# Exploring a nanobody against a DUF3861 protein

The target, a DUF3861 domain-containing protein from Desulfobaculum bizertense: MKHTYRVALKELALSQKGAGRSLQFEFGSHDDVFAILERLSGNDALDEDTRAALIVGVKTLGSALLSNPKSPEMSQLLPHFKGLMMELKAVFTENP

The starting nanobody: EVQLVESGGGLVQAGGSLRLSCVASGIDIEDDVMAWYRQPPGNERDWVATIFMSFIRYADSVKGRFTVSRDNAKNTLYLQMNSLEPEDTATYYCWDSDSGIWGQGTLVTVSS

Backbone model:
Amino acid sequence: MKHTYRVALKELALSQKGAGRSLQFEFGSHDDVFAILERLSGNDALDEDTRAALIVGVKTLGSALLSNPKSPEMSQLLPHFKGLMMELKAVFTENP
Amino acid sequence: EVQLVESGGGLVQAGGSLRLSCVASGIDIEDDVMAWYRQPPGNERDWVATIFMSFIRYADSVKGRFTVSRDNAKNTLYLQMNSLEPEDTATYYCWDSDSGIWGQGTLVTVSS
Repeated sequence: MKHTYRVALKELALSQKGAGRSLQFEFGSHDDVFAILERLSGNDALDEDTRAALIVGVKTLGSALLSNPKSPEMSQLLPHFKGLMMELKAVFTENP
Repeated sequence: EVQLVESGGGLVQAGGSLRLSCVASGIDIEDDVMAWYRQPPGNERDWVATIFMSFIRYADSVKGRFTVSRDNAKNTLYLQMNSLEPEDTATYYCWDSDSGIWGQGTLVTVSS
């Protein structure tokens, strides 16, 4: 099953000023990101916000990097991304 | 020695289907970034699809028609091609990131 997600980033004001800047983008994934987050919620090594940041972060990063992975722009990053995913698999003791 | 061997190409009419295989030896493909590329006659190699762990990506021109998959027990990468169009005519190559190796290619010809 394919999933399409919209990511919205909104700058929060720490003062009484109004809301800051925002940006949106979409990415596709074969992963059900919410199901992954639920599955990993039983792993007490990380708090909820850190876990969400890691999973959403790598799923969005992977979506970008794995389009034409031989391209000059992406090929320099690919070994590091692979290493990161292998380390995250070890941290979670399962595939994230 | 690392080898990638593609097979399954051939002549097919538009609207038809083919399944390509890429058998790897000398490496274990389970945790590698693997991709399919294609080279239309007289053109450069174009990216088709990538698979790595649960990540799967497709070029826009093949989305919804092609499916990449992997059988780790057989050390084999697959490309299922449905609803083939004449513009899909190309030599198809598999590629492995860790080794940097290409296969020899398998020719797909889609007739109108």

The site lies mostly on the target's helices, where the nonpolar Leu66, Leu78, Phe81, Met85 and Met86 sit near Lys59 and Lys82. Loops add His30, Asp31 and the stretch from Ser67 to Lys70. The nanobody meets this surface with its three binding loops (CDR1, CDR2 and CDR3) and part of its framework.

Every structure and outcome here is computed rather than measured. All swaps are in the nanobody, which is numbered sequentially along its chain. Each mutant is built on and compared with the running best, initially the starting design.

## Aspartate 32 to tyrosine

Asp32, in CDR1, forms a salt bridge with target Lys82. Is tyrosine here predicted to harm or help the complex?

Result: Very harmful, with no reliable pose found. The swap removes a charge and adds a bulky ring, and either could be responsible.

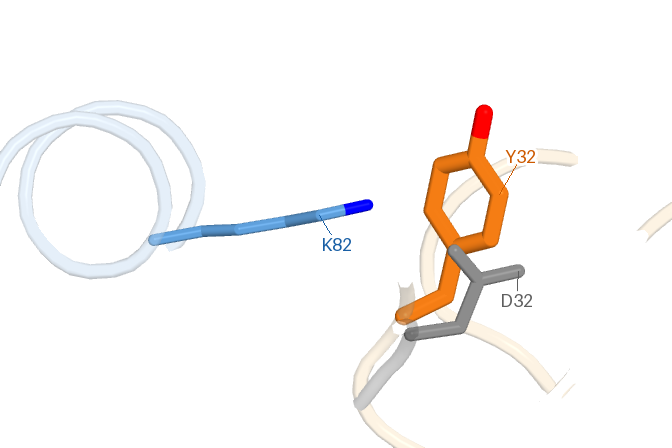
Aspartate 32 to tyrosine, laid onto the earlier pose near target Lys82, with the old side chain gray, the new one orange and target residues blue. Only one of the repeated predictions is pictured each time, with dashes for its possible hydrogen bonds; the text counts only contacts that most of the models share.

## Aspartate 32 to valine

Valine replaces the same partner of target Lys82. Does this mutant gain or lose predicted affinity?

Result: Neither; it is about unchanged. Val32 only grazes Lys82, and binder Asp31 loses contact with target Met86. The salt bridge seems dispensable, which points to bulk as tyrosine's problem.

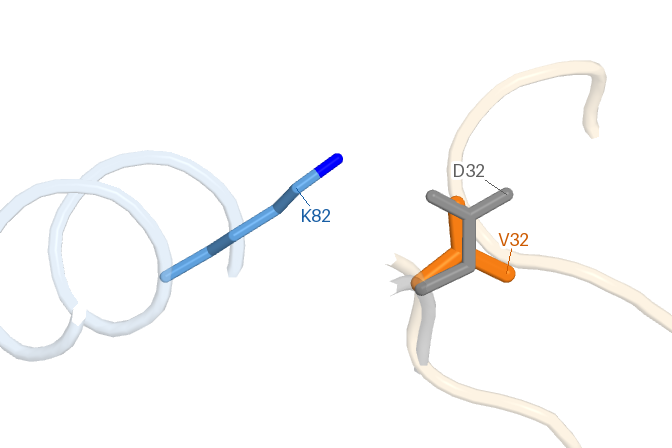
Aspartate 32 to valine, beside target Lys82.

## Threonine 50 to leucine, methionine 53 to asparagine

In CDR2, Thr50 hydrogen-bonds to the backbone of target Leu66 and rests against Leu66 and Pro69. Met53 lies on target Met85. Would you expect a stronger or weaker binder?

Result: Much weaker in the prediction, with no dependable pose. Leucine lacks the hydroxyl for hydrogen bonding and asparagine is a polar partner for methionine, so either may be at fault.

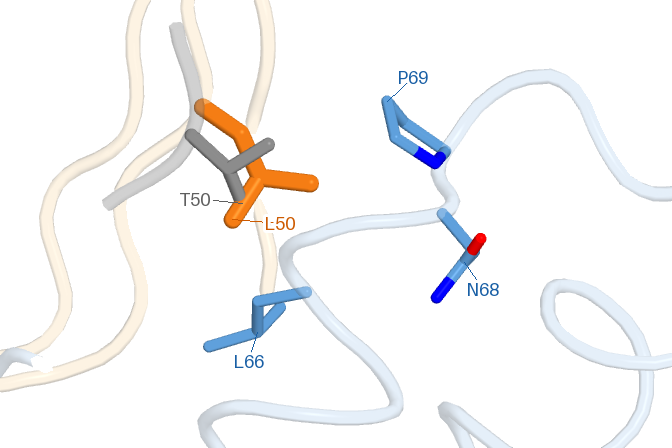
Threonine 50 to leucine, with target Leu66, Asn68 and Pro69.

## Aspartate 31 to glutamate, phenylalanine 55 to serine

Binder Asp31, in CDR1, touches target Met86. Phe55, in CDR2, nestles among target Lys59, Gly62, Leu66, Phe81 and Met85. Are these swaps computed to harm or help?

Result: Very harmful, and the model cannot place the nanobody with confidence. Losing the well-surrounded ring is the likelier cause, though neither swap is tested alone.

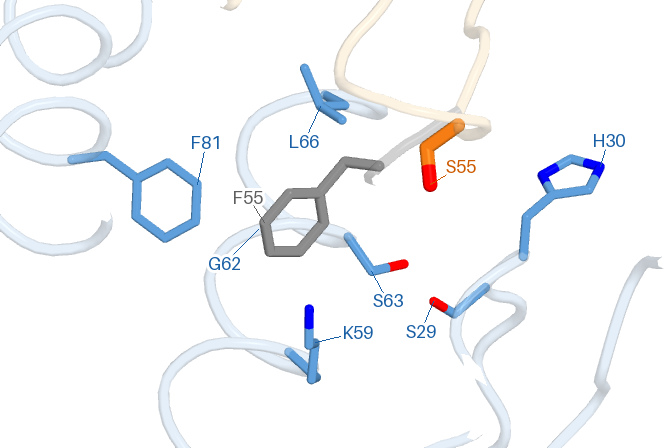
Phenylalanine 55 to serine, with target residues including Lys59, Gly62, Leu66 and Phe81.

## Threonine 50 to histidine, phenylalanine 52 to leucine, serine 54 to glycine

Within CDR2, Thr50 bonds to the target's Leu66 backbone, Phe52 covers target Leu66, Phe81, Lys82 and Met85, and Ser54 hydrogen-bonds to target Asp31. Does predicted affinity rise or fall?

Result: It falls sharply, and no trustworthy pose emerges. Two hydroxyls and a phenyl ring go at once, so the blame cannot be divided.

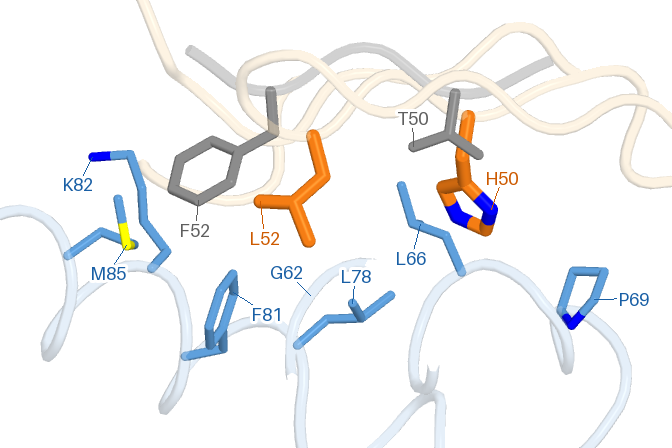
Phenylalanine 52 to leucine and threonine 50 to histidine, with target residues including Leu66, Pro69, Phe81 and Met85.

## Aspartate 32 to asparagine, tyrosine 58 to arginine

Asp32 pairs with target Lys82, while Tyr58, in CDR2, brushes target Lys2 and His30. Is the modelled binder stronger or weaker?

Result: Neither; it is comparable to before. Asn32 hydrogen-bonds to Lys82, and Arg58 brings its positive charge close to Lys2. Both effects may be small, or they may cancel.

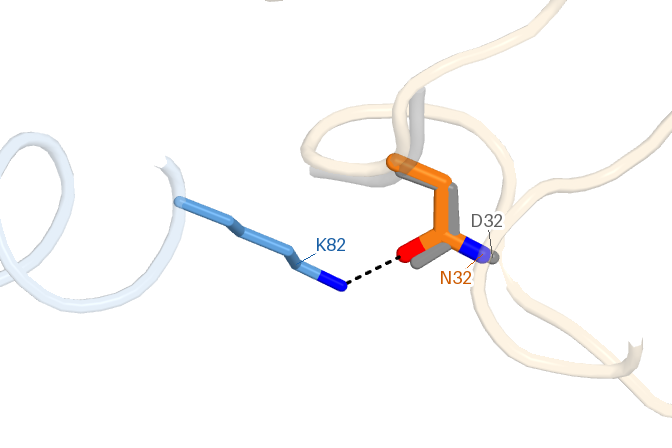
Aspartate 32 to asparagine, beside target Lys82.

## Aspartate 32 to glutamine, phenylalanine 55 to isoleucine

Asp32 bridges to target Lys82, and Phe55 fills the space around target Gly62, Leu66 and Phe81. Is this pair predicted to be harmful or helpful?

Result: Harmful, leaving the pose uncertain. Branched isoleucine may be a poor substitute for a flat ring, or glutamine may be too long for position 32.

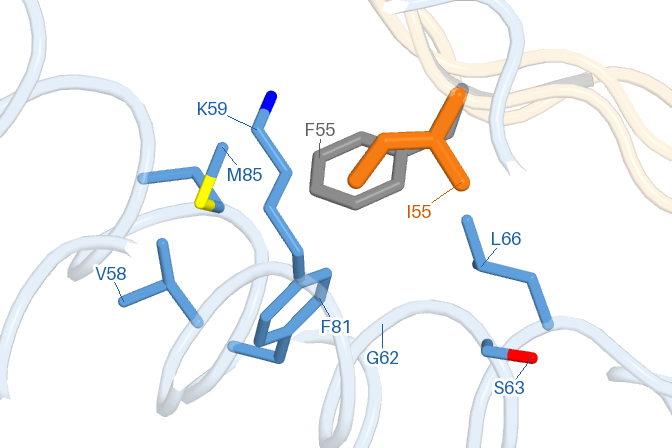
Phenylalanine 55 to isoleucine, with target residues including Lys59, Gly62, Leu66 and Phe81.

## Aspartate 32 to asparagine, serine 97 to alanine

Asp32 has its salt bridge to target Lys82, and Ser97, in CDR3, lightly touches target Leu78. Does the mutant gain or lose computed affinity?

Result: It gains, and both swaps enter the running best. Asn32 hydrogen-bonds to Lys82, while Ala97 still only skims Leu78. Alanine may suit that nonpolar neighbor, but the contacts explain little and neither swap is isolated.

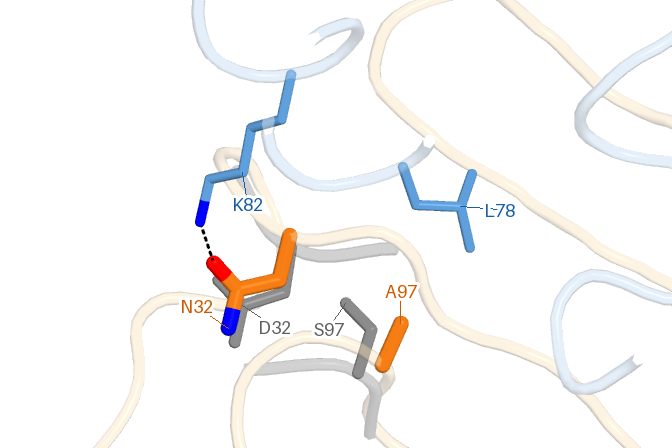
Aspartate 32 to asparagine and serine 97 to alanine, with target Leu78 and Lys82.

## Asparagine 32 to tyrosine

Asn32 now hydrogen-bonds to target Lys82. With tyrosine there, would you expect stronger or weaker binding?

Result: Much weaker as modelled, without a credible pose. No charge is lost this time, which supports the idea that the ring is too large.

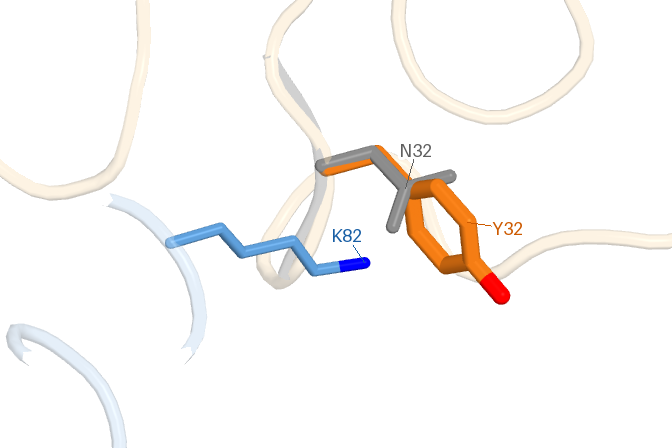
Asparagine 32 to tyrosine, near target Lys82.

## Valine 33 to alanine

Val33, in CDR1, sits against target Leu66 and Pro69. Is alanine predicted to harm or help?

Result: Very harmful, with no settled pose. Removing two methyl groups probably leaves a gap against the target's nonpolar surface.

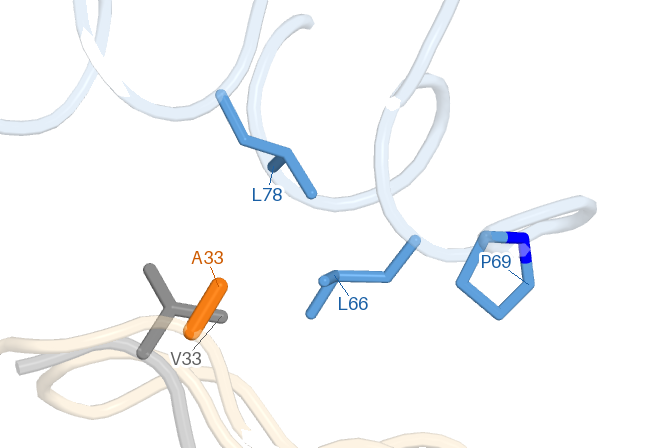
Valine 33 to alanine, with target Leu66, Pro69 and Leu78.

## Valine 33 to isoleucine

Isoleucine replaces the same valine beside target Leu66 and Pro69. Is affinity predicted to rise or fall?

Result: It rises, and Ile33 joins the running best. It presses against target Leu66 and Leu78, trading away the Pro69 contact. The extra carbon plausibly fills the space between the leucines better.

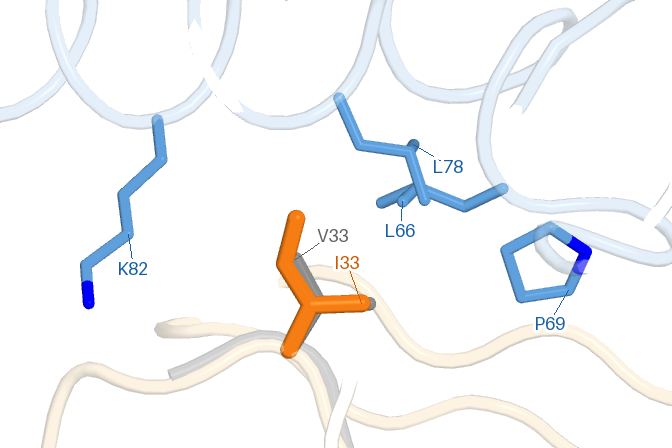
Valine 33 to isoleucine, with target Leu66, Pro69, Leu78 and Lys82.

## Asparagine 32 to aspartate, serine 54 to glycine, isoleucine 56 to arginine

Asn32 bonds to target Lys82, and Ser54 now hydrogen-bonds to both target Asp31 and Lys59. Ile56, in CDR2, leans on target His30. Is the predicted binder stronger or weaker?

Result: Weaker, although Asp32 restores the salt bridge, binder Asp31 gains a backbone hydrogen bond to Lys82, and Arg56 still meets His30. Gly54 loses both of serine's hydrogen bonds, a plausible but unproven cause.

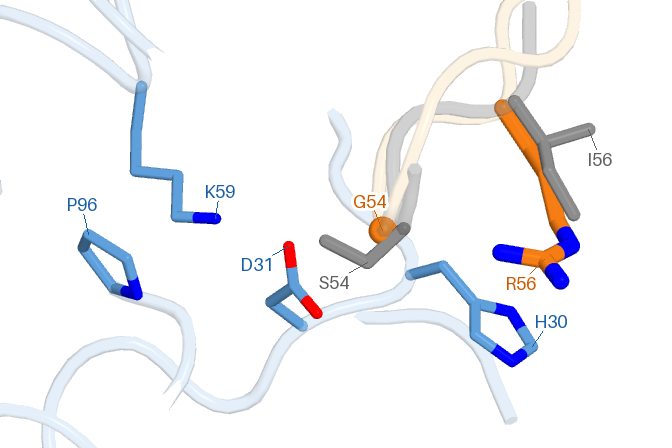
Serine 54 to glycine and isoleucine 56 to arginine, with target His30, Asp31, Lys59 and Pro96.

## Aspartate 31 to threonine

Binder Asp31 rests on target Met86. Does threonine harm or help the modelled complex?

Result: Neither; it is roughly neutral and is not kept. Thr31 exchanges that contact for a backbone hydrogen bond to target Lys82, suggesting that this position needs no charge.

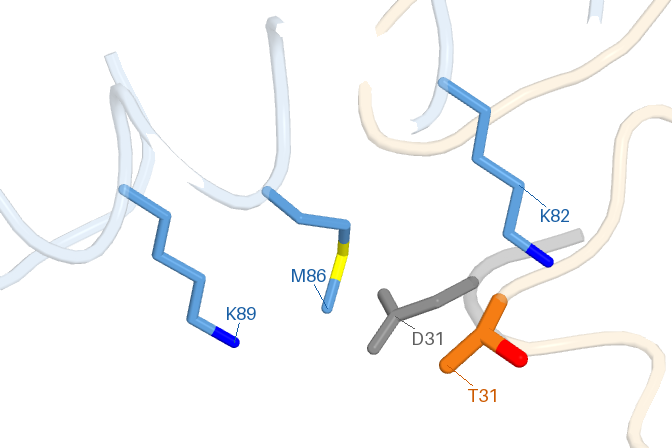
Aspartate 31 to threonine, with target Lys82, Met86 and Lys89.

## Arginine 57 to valine, tyrosine 58 to phenylalanine, glycine 100 to aspartate

Arg57, in CDR2, hydrogen-bonds to target Ser63 and Ser67 and lies along Ser63 and Leu66. Tyr58 grazes target His30, and Gly100, in CDR3, has no lasting contact. Does the mutant gain or lose predicted affinity?

Result: It gains, and all three swaps pass into the running best. Val57 rests on Ser67, Phe58 brushes target Lys2, and Asp100 forms a salt bridge with target Lys70. That bridge may outweigh arginine's lost bonds, and less positive charge may suit a lysine-rich site, but no swap can be credited alone.

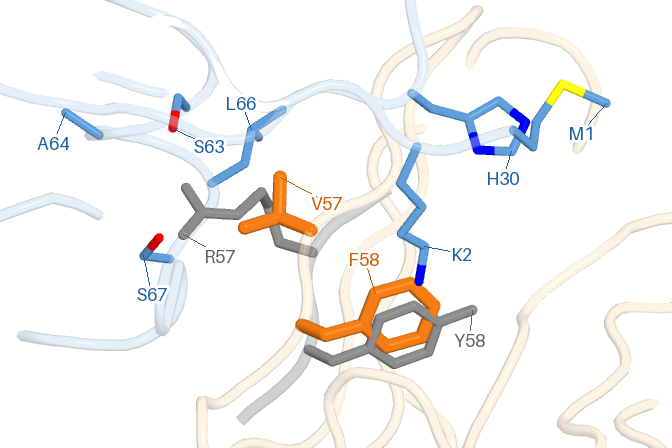
Arginine 57 to valine and tyrosine 58 to phenylalanine, with target residues including Lys2, His30, Ser63 and Ser67.

## Isoleucine 56 to leucine

Ile56 lies against target His30. Would leucine make a stronger or weaker binder in the model?

Result: Neither, so isoleucine stays. Leu56 keeps the His30 contact, and binder Val57 also reaches target Leu66. The exact branching seems unimportant here.

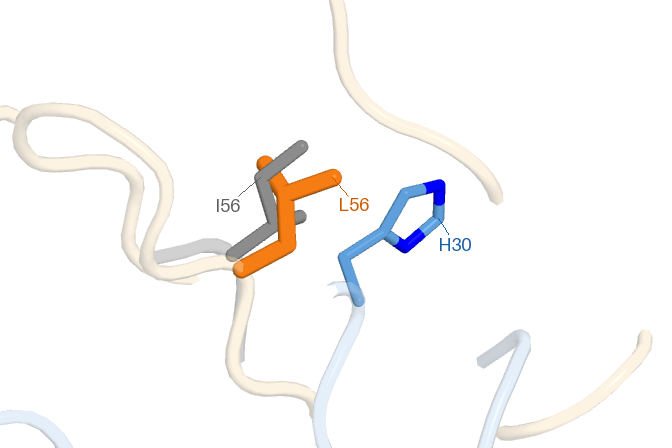
Isoleucine 56 to leucine, beside target His30.

## Phenylalanine 52 to isoleucine, isoleucine 56 to valine, valine 57 to threonine

Phe52 spans target Leu66, Phe81, Lys82, Met85 and Met86. Ile56 touches target His30, and Val57 touches target Ser67. Are these swaps expected to harm or help?

Result: Very harmful in the prediction, with no convincing pose. Losing the broad Phe52 ring is the main suspect, though the other swaps may contribute.

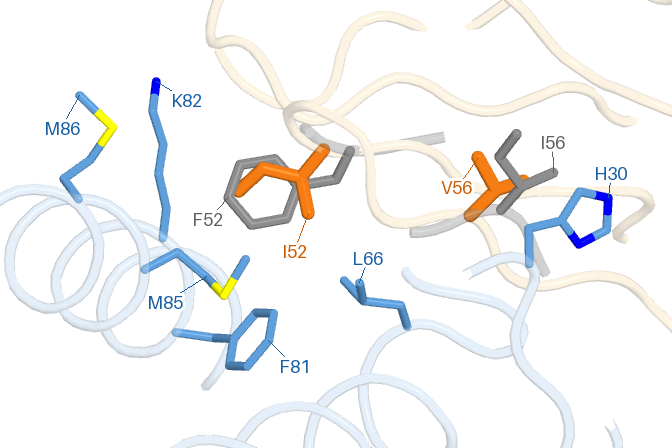
Phenylalanine 52 to isoleucine and isoleucine 56 to valine, with target residues including His30, Leu66, Phe81 and Met85.

## Methionine 34 to leucine, isoleucine 56 to leucine, phenylalanine 58 to tyrosine

Met34, in CDR1, makes no consistent contact, Ile56 meets target His30, and Phe58 skims target Lys2. Does computed affinity go up or down?

Result: Neither; it stays about level, and nothing is kept. Leu56 holds His30, while Leu34 and Tyr58 have no stable contacts. Binder Val57 reaches target Leu66, and binder Lys63 nears the like-charged target Lys2. The swapped positions appear peripheral.

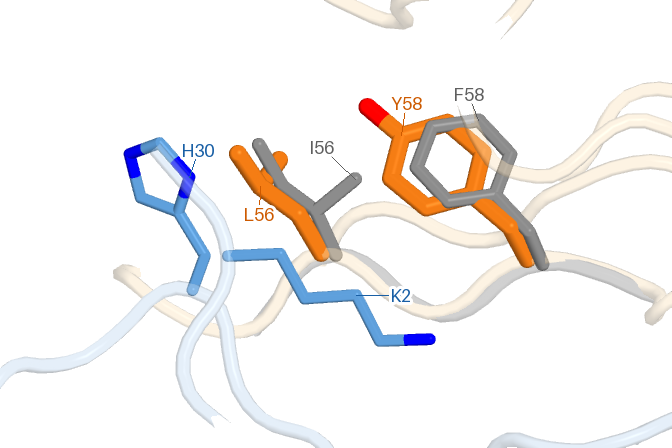
Isoleucine 56 to leucine and phenylalanine 58 to tyrosine, with target Lys2 and His30.

## Methionine 34 to leucine, isoleucine 56 to leucine

Met34 stays clear of the target, and Ile56 rests on target His30. With Phe58 left in place, is predicted binding stronger or weaker?

Result: Neither, and the running best is unchanged. Leu34 remains out of contact and Leu56 still meets His30, so the choice of ring at 58 seems to matter little.

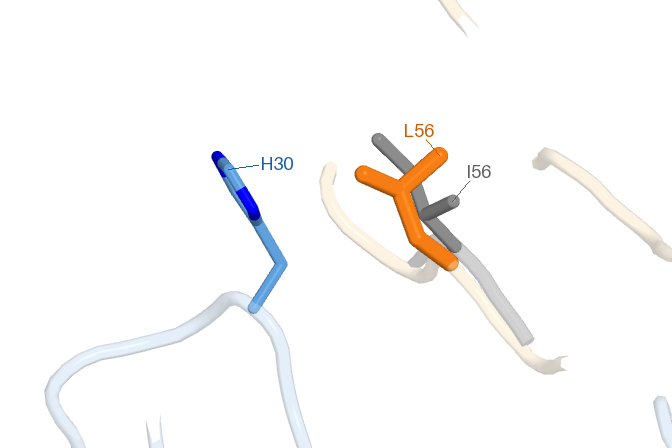
Isoleucine 56 to leucine, next to target His30.

## Phenylalanine 52 to serine

Phe52 covers the target patch of Leu66, Phe81, Lys82, Met85 and Met86. Is serine predicted to be harmful or helpful?

Result: Very harmful. Ser52 scarcely reaches Leu66, and binder Ser54 loses its bonds to target Asp31 and Lys59, although binder Met53 picks up target Asn95. The ring probably both covers the patch and holds CDR2 in position.

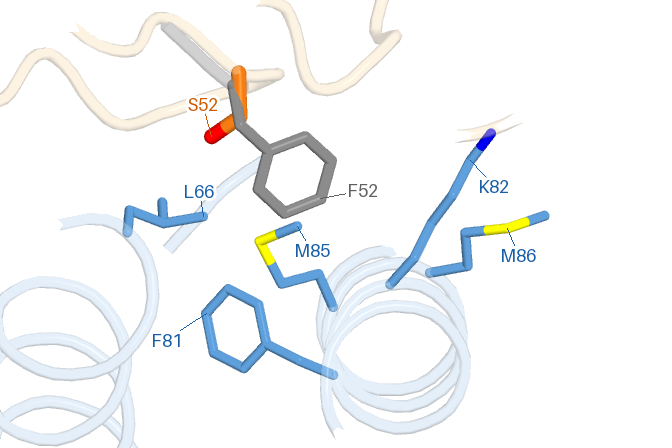
Phenylalanine 52 to serine, with target Leu66, Phe81, Lys82, Met85 and Met86.

## The resulting design

The best design overall: EVQLVESGGGLVQAGGSLRLSCVASGIDIEDNIMAWYRQPPGNERDWVATIFMSFIVFADSVKGRFTVSRDNAKNTLYLQMNSLEPEDTATYYCWDADSDIWGQGTLVTVSS

It carries Asn32, Ile33, Val57, Phe58, Ala97 and Asp100. It is predicted to bind far better than the start, with moderate confidence in the modelled interface.

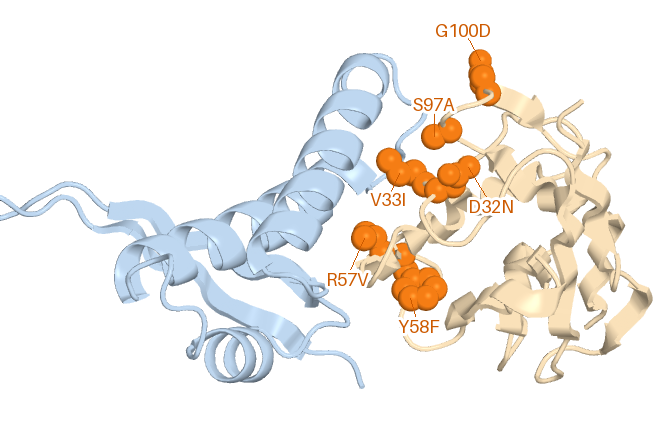
The whole final complex, with the target pale blue, the binder pale orange and the side chains that differ from the start as orange spheres.

## What this target wants from a binder

The predictions favor close nonpolar packing around target Leu66, Leu78, Phe81 and Met85. On the binder, that means phenylalanine at 52, isoleucine at 33 and probably phenylalanine at 55. They also favor keeping the hydrogen-bonding hydroxyls of Thr50 and Ser54, although these, like Phe55, are only changed alongside other positions.

Around that core, the favored design meets target Lys82 with Asn32 and Asp98, and target Lys70 with Asp100. Binder Tyr37, Trp47, Trp95 and Trp102 hold the target's loop from Ser67 to Lys70, but their importance is untested. Binder positions 31, 34, 56 and 58 tolerate modest changes, and 57 can do without arginine.

The predictions argue against a bulky ring at 32, against shrinking 33 or 52, and, less directly, against giving up the ring at 55.